# Mutating a nanobody against a DUF5678 domain

The target is a DUF5678 domain-containing protein from the candidate phyla of Bacteria.

Target sequence: MKKRDDLKILYEKVYSEPKYKGKHIIIIGGRIFAAKTGLTASKMLEELIKKHPRSTPSLTYIPKADTLILLK

Starting nanobody, numbered sequentially along the chain: QVQLQESGGGLVQPGGSLTLSCAASGYTGGINFMGWFRQAPGKENEGVAAINTDTGSTTYADSVKGRFTISRDNAKDTVYLRMNSLKPEDTAIYYCASFVYDKRSDRFYPYWGQGTQVTVSS

Predicted starting complex, target first:
Amino acid sequence: MKKRDDLKILYEKVYSEPKYKGKHIIIIGGRIFAAKTGLTASKMLEELIKKHPRSTPSLTYIPKADTLILLK
Amino acid sequence: QVQLQESGGGLVQPGGSLTLSCAASGYTGGINFMGWFRQAPGKENEGVAAINTDTGSTTYADSVKGRFTISRDNAKDTVYLRMNSLKPEDTAIYYCASFVYDKRSDRFYPYWGQGTQVTVSS
């Protein structure tokens, strides 16, 4: 999957969805995976790499809205 | 903060061998996974090999199985990719990646190196 395609998924399908707030996001093979904790995300990534050894994962974290308020 | 430095790339003839190294620095927690990814001109990034740095468990793309071996040093801060029986199709920029779980923040972070060029040509 091209890096550009992963950015498109992120902007179009992830940032617009409230269910991803406060979650770790893995995009691999054009699919979106989410985990609440970093530990769960790390275990999830290992399994995804085993299933899709040729794919390049993209990882990010979606902050909660409260994080932005605290930075003002 | 994890910084990754690749080395060992170069020009080699078909059938030749190279070993790539990836040294991680600035690390203060558990490195869970390290891996090699590559991008040939005009092609997508693809996974090559990955290793769980805690367990030693490895994964390979089918196109490199039996030719490439990923390994780690005893300190678990350096990962190697031994590449044998190199083909022109292996020509690419090879990137090291580290995927780190930081238990203090409960965050999971990717880090990428700058890449090292491998060219397999007559």
């Amino acid at each position: 999957m091209k890096k550009r395609d992963d950015l498109k998924i992120l902007y179009e399908k992830v940032y617009s969805e409230p269910k991803y707030k406060g979650k770790h996001i893995i995009i691999i093979g054009g699919r979106i995976f989410a985990a609440k904790t970093g530990l769960t995300a790390s275990k999830m990534l290992e399994e995804l790499i085993k299933k899709h050894p040729r794919s390049t994962p993209s990882l990010t974290y979606i902050p909660k809205a409260d994080t932005l308020i605290l930075l003002k | 903060q994890v910084q990754l430095q690749e080395s060992g790339g170069g020009l080699v003839q078909p059938g030749g061998s190279l070993t790539l190294s990836c040294a991680a620095s600035g690390y203060t927690g558990g490195i869970n996974f390290m891996g090699w990814f590559r991008q040939a001109p005009g092609k997508e990034n693809e996974g090559v090999a990955a290793i769980n740095t805690d367990t030693g468990s490895t994964t390979y793309a089918d196109s490199v199985k039996g030719r490439f071996t990923i390994s780690r040093d005893n300190a678990k801060d350096t990962v190697y990719l031994r590449m044998n029986s190199l083909k022109p199709e292996d020509t690419a920029i090879y990137y090291c990646a580290s995927f780190v779980y930081d238990k203090r923040s409960d965050r999971f972070y990717p880090y990428w190196g700058q890449g090292t060029q491998v060219t397999v040509s007559s």

All structures and outcomes here are computed predictions, and none was confirmed by experiment.

## Trial 1: F33->S

Changing F33->S in the nanobody's CDR1 ranked far lower than the starting design. The phenylalanine had rested against S42 and E46 on a target helix, and with serine the complex could not be modelled reliably. A small polar side chain probably left too much of that helix uncovered.

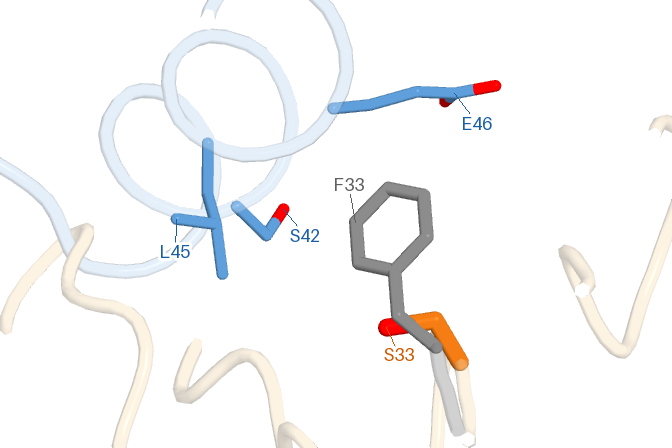
F33->S laid onto the earlier pose near target S42, L45 and E46, with the old side chain gray, the new one orange and target residues blue. Each close-up shows one of several predicted models, with close polar atoms joined by dashes; the description keeps to bonds found in a majority of the models.

## Trial 2: T59->L, Y101->Q and F108->L

Together, T59->L in CDR2 and Y101->Q and F108->L in CDR3 ranked far lower than the start. Binder residue 59 shifted from target I49 to K50. Q101 only grazed target G38 and L39, which the tyrosine had covered, and L108 lost target G38 and L45. The backbone hydrogen bond between binder G47 and target R54 also disappeared. No single mutation could be blamed.

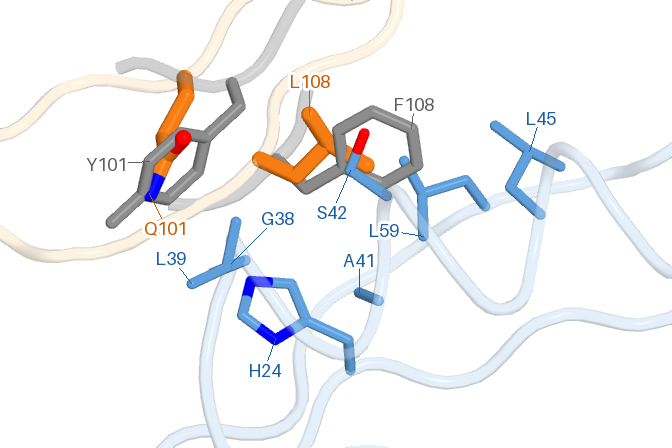
F108->L and Y101->Q among target H24, G38, L39, A41, S42, L45 and L59.

## Trial 3: T59->M

On its own, T59->M fell far below the start in rank. The binder's threonine had touched target I49, while methionine gave no dependable placement of the nanobody. A long, nonpolar side chain may have suited this spot beside the charged target K50 poorly.

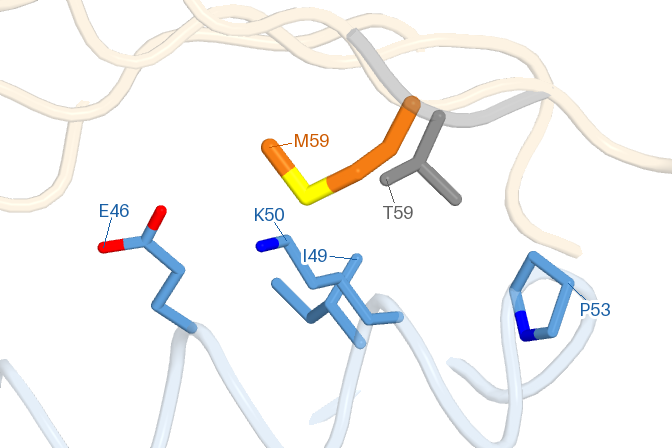
T59->M near target E46, I49, K50 and P53.

## Trial 4: D106->Y

The CDR3 mutation D106->Y also ranked far lower than the start. The aspartate had leaned on target T37 and hydrogen-bonded to the backbone of G38 and L39. With tyrosine, the binding geometry became uncertain. Carboxylates are good partners for the exposed backbone NH groups at the start of a helix, and a bulky ring probably could not fill that role.

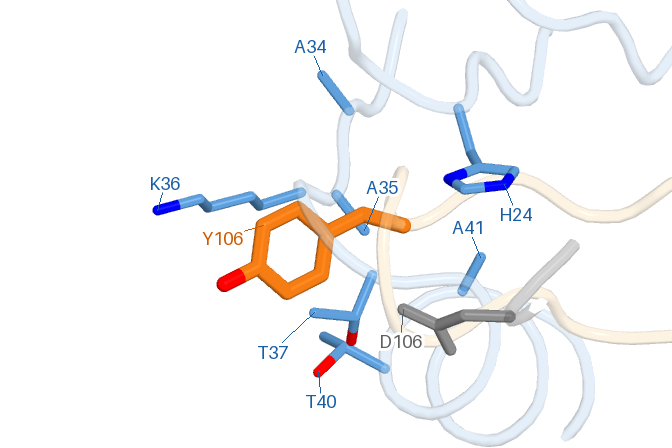
D106->Y laid onto the earlier pose, near target H24, K36, T37, T40 and A41.

## Trial 5: F33->L

With F33->L, the nanobody ranked higher and became the best design so far. Its leucine kept target E46 and traded S42 for L45, while binder T59 picked up target K50. Two contacts elsewhere lapsed, including that of binder F108 with target G38. Leucine seemed to offer enough nonpolar bulk, in a shape better able to meet the helix's own leucine.

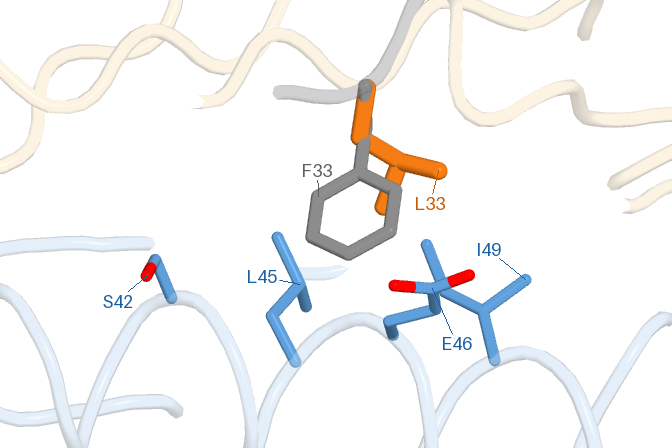
F33->L beside target S42, L45, E46 and I49.

## Trial 6: F108->L

Adding F108->L ranked higher again, so it joined L33 in the best design so far. The leucine touched the same target residues as the phenylalanine had: A41, S42, L45 and L59. Binder D106 lost a backbone hydrogen bond to target H24. These contacts did not explain the gain, but the mutation evidently worked in this setting despite belonging to the low-ranking combination in trial 2.

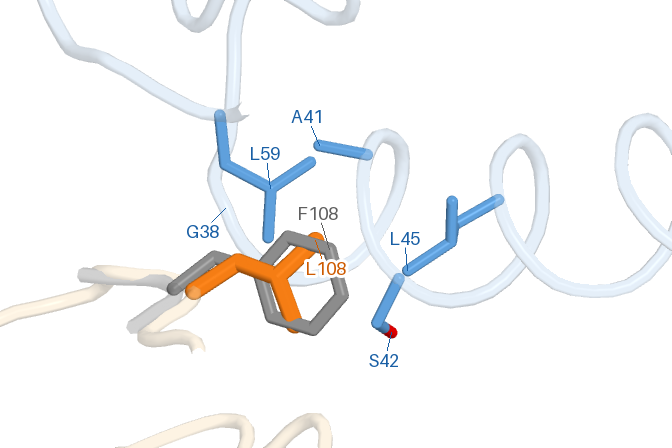
F108->L among target G38, A41, S42, L45 and L59.

## Trial 7: F99->Y, D106->H and Y109->V

Three CDR3 mutations, F99->Y, D106->H and Y109->V, sent the design far below the best so far. Binder F99 had covered the nonpolar target residues L45, P57 and L59, D106 had bonded to the target backbone, and Y109 had only brushed target L59. The variant had no trustworthy modelled arrangement. Burying a hydroxyl or losing the aspartate could each have hurt, but the effects were not separable.

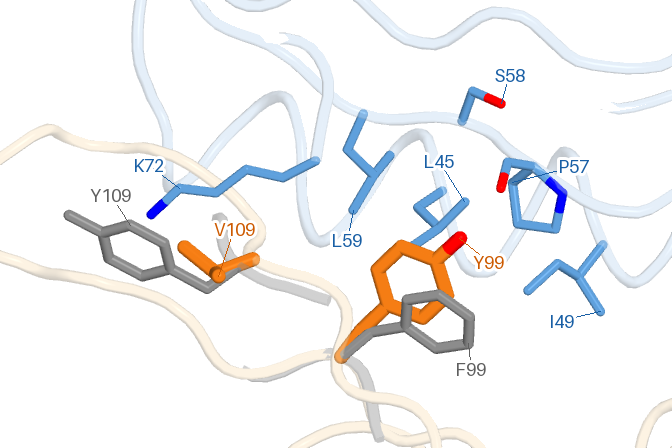
F99->Y and Y109->V laid onto the earlier pose, near target L45, I49, P57 and L59.

## Trial 8: N52->Y

In CDR2, N52->Y ranked far lower than the best design so far. The asparagine had sat against target E46 and hydrogen-bonded to it, and the mutant could not be placed with confidence. Tyrosine can also donate a hydrogen bond, but its hydroxyl lies much farther out, so the ring probably did not fit where the compact amide had.

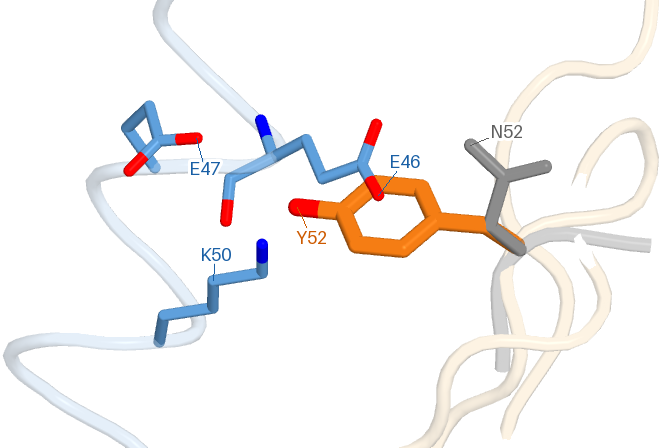
N52->Y laid onto the earlier pose, near target E46, E47 and K50.

## Trial 9: A50->W, D106->Y and R107->I

Combining A50->W in CDR2 with D106->Y and R107->I in CDR3 gave a lower rank than the best so far. W50 made fuller contact with target I49 than alanine had, and I107 stayed against target Y61. Y106 formed a backbone-to-backbone hydrogen bond with target G38 but lacked the aspartate's contacts with T37 and L39. Contacts with target L45, T56 and P57 were lost elsewhere, so the extra bulk may have unsettled the fit.

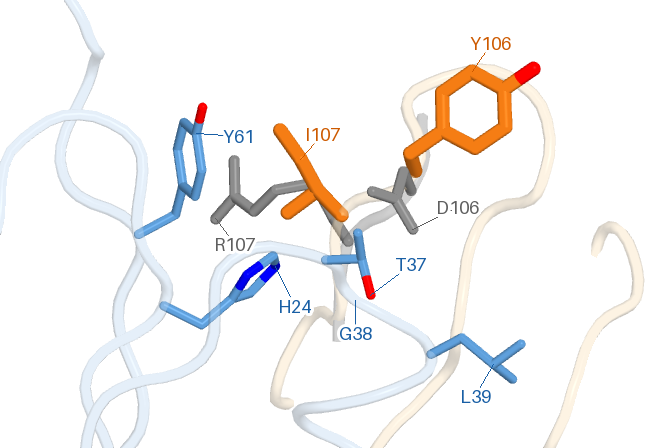
D106->Y and R107->I near target H24, T37, G38, L39 and Y61.

## Trial 10: L33->Y, T59->M and R107->Y

The set of L33->Y, T59->M and R107->Y ranked far below the best design so far. Y107 reached target H24, T60 and Y61 and hydrogen-bonded to the Y61 backbone, and M59 stayed against target K50. Y33, however, had no consistent partner, giving up target L45 and E46. That loss was a plausible cause, as was the methionine, which had already ranked far lower alone.

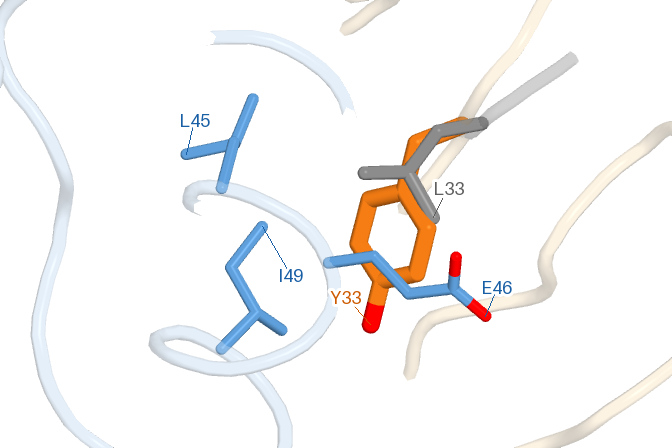
L33->Y beside target L45, E46 and I49.

## Trial 11: R107->I

Tested alone, R107->I ranked about level with the best so far and was not kept. The arginine had lain against target Y61, whereas isoleucine only skimmed target H24. Neither the charge nor the Y61 contact appeared to matter much, which suggested that the other two mutations accounted for the drop in trial 9.

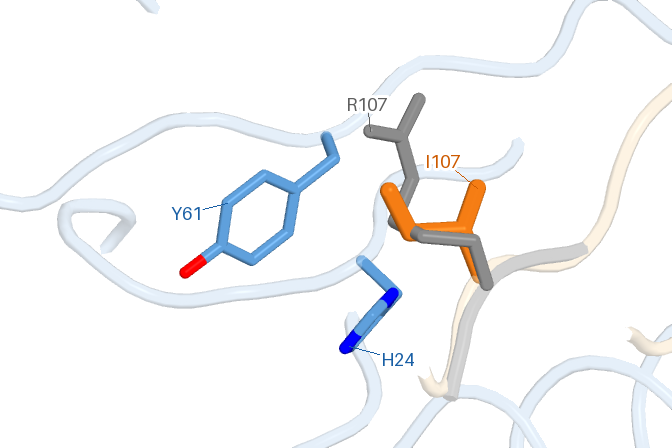
R107->I near target H24 and Y61.

## Trial 12: L108->P

A far lower rank than the best so far followed L108->P. Proline kept target A41, S42 and L59 and added G38, but missed L45, and binder D106 lost target T37. Proline is short, restricts the backbone and has no NH to donate, so it may have distorted this stretch of CDR3. A new hydrogen bond from binder S57 to target K50 did not compensate.

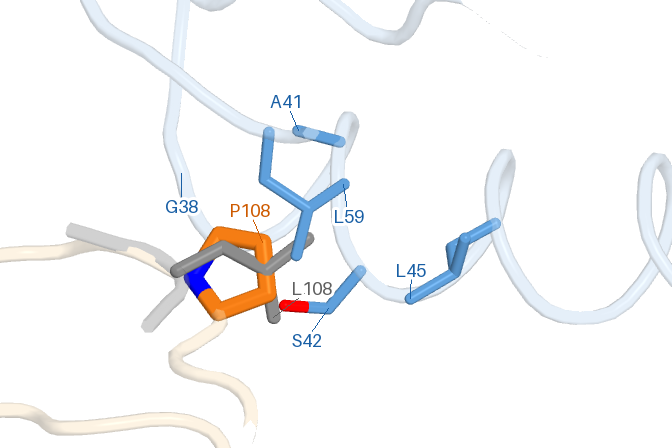
L108->P among target G38, A41, S42, L45 and L59.

## Trial 13: S57->N

The CDR2 mutation S57->N left the rank essentially unchanged, and serine stayed. The serine had been in marginal contact with target K50, and asparagine was similarly distant from target E46 and K50. Swapping small polar residues at the rim of the interface apparently mattered little.

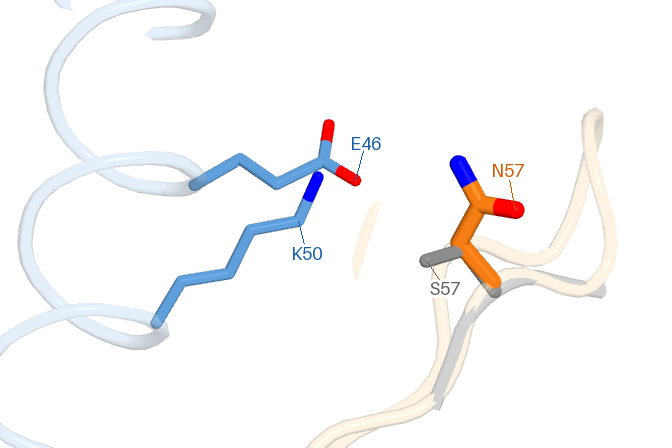
S57->N near target E46 and K50.

## Trial 14: L33->A

Trimming the side chain with L33->A ranked lower than the best design so far. Alanine made no lasting contact where leucine had met target L45 and E46, and binder N52 no longer rested against target E46. Like the serine in trial 1, it was probably too short to reach the helix.

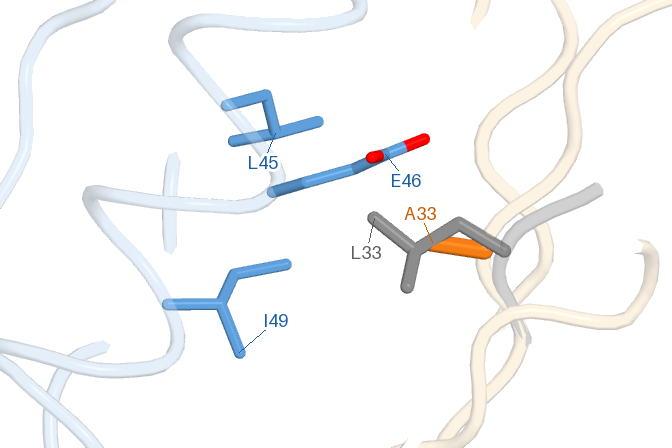
L33->A beside target L45, E46 and I49.

## Trial 15: F99->L

The variant with F99->L ranked lower than the best so far. Phenylalanine had spanned target L45, P57 and L59, but leucine reached only L45. Binder L33 and L108 both lost target L45, and binder D106 lost its hydrogen bond to target L39. This patch seemed to need a broad ring, which may also have helped position the neighboring side chains.

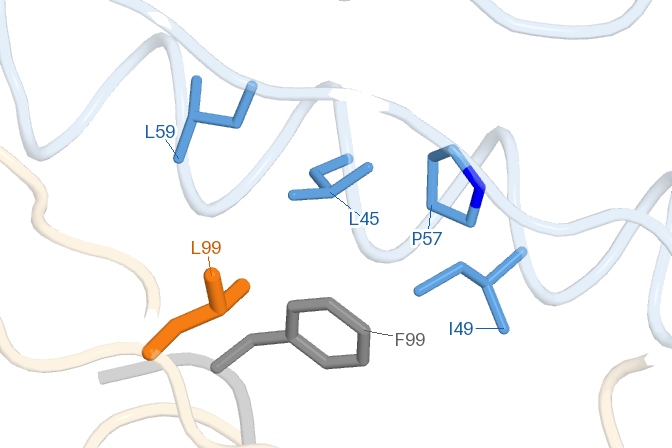
F99->L over target L45, I49, P57 and L59.

## Trial 16: T59->E, F99->W and P110->E

Made together, T59->E in CDR2 and F99->W and P110->E in CDR3 ranked higher than the best design so far and were kept. W99 covered target L45, P57 and L59 with a larger ring. E110 retained proline's contact with target L59 and added hydrogen bonds to the backbone of target M1 and L59. E59 lay against target K50, a plausible charge match, though no salt bridge was seen. Binder L33 gained target I49, while L108 lost target L45. The credit belonged to the combination, since none of the three was tested alone.

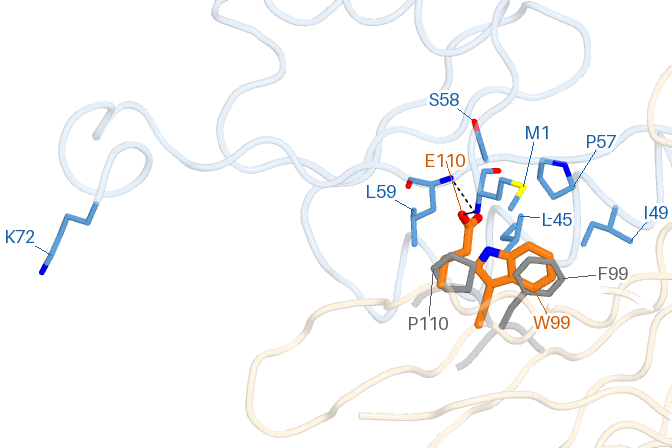
F99->W and P110->E near target M1, L45, I49, P57 and L59.

## The best design and what the target favors

The best design overall carried F33->L, T59->E, F99->W, F108->L and P110->E. It ranked far higher than the start, and its interface was predicted with confidence.

Final sequence: QVQLQESGGGLVQPGGSLTLSCAASGYTGGINLMGWFRQAPGKENEGVAAINTDTGSTEYADSVKGRFTISRDNAKDTVYLRMNSLKPEDTAIYYCASWVYDKRSDRLYEYWGQGTQVTVSS

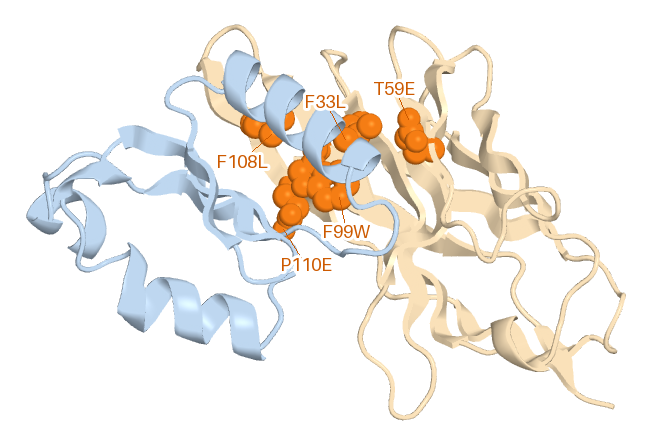
The final complex, with the target pale blue, the nanobody pale orange and the side chains that differ from the start as orange spheres.

The predictions favored nonpolar side chains of the right size over target L45, I49, P57 and L59. At binder position 33, leucine beat phenylalanine, while alanine and serine appeared too small. Position 99 favored a large aromatic ring: phenylalanine, or tryptophan alongside E59 and E110. Position 108, against target A41, S42 and L59, did best with leucine.

Around that core, the predictions favored keeping compact polar partners, with binder D106 at the backbone of target G38 and L39, and binder N52 at target E46. Binder positions 57 and 107 each tolerated a substitution. The unmutated framework also stayed in contact, with binder F37 against target T56 and P57 and a salt bridge from binder E46 to target R54.

The clearest changes to avoid, by these predictions, were shrinking binder position 33, or introducing leucine at 99, tyrosine at 52 or 106, methionine at 59 or proline at 108.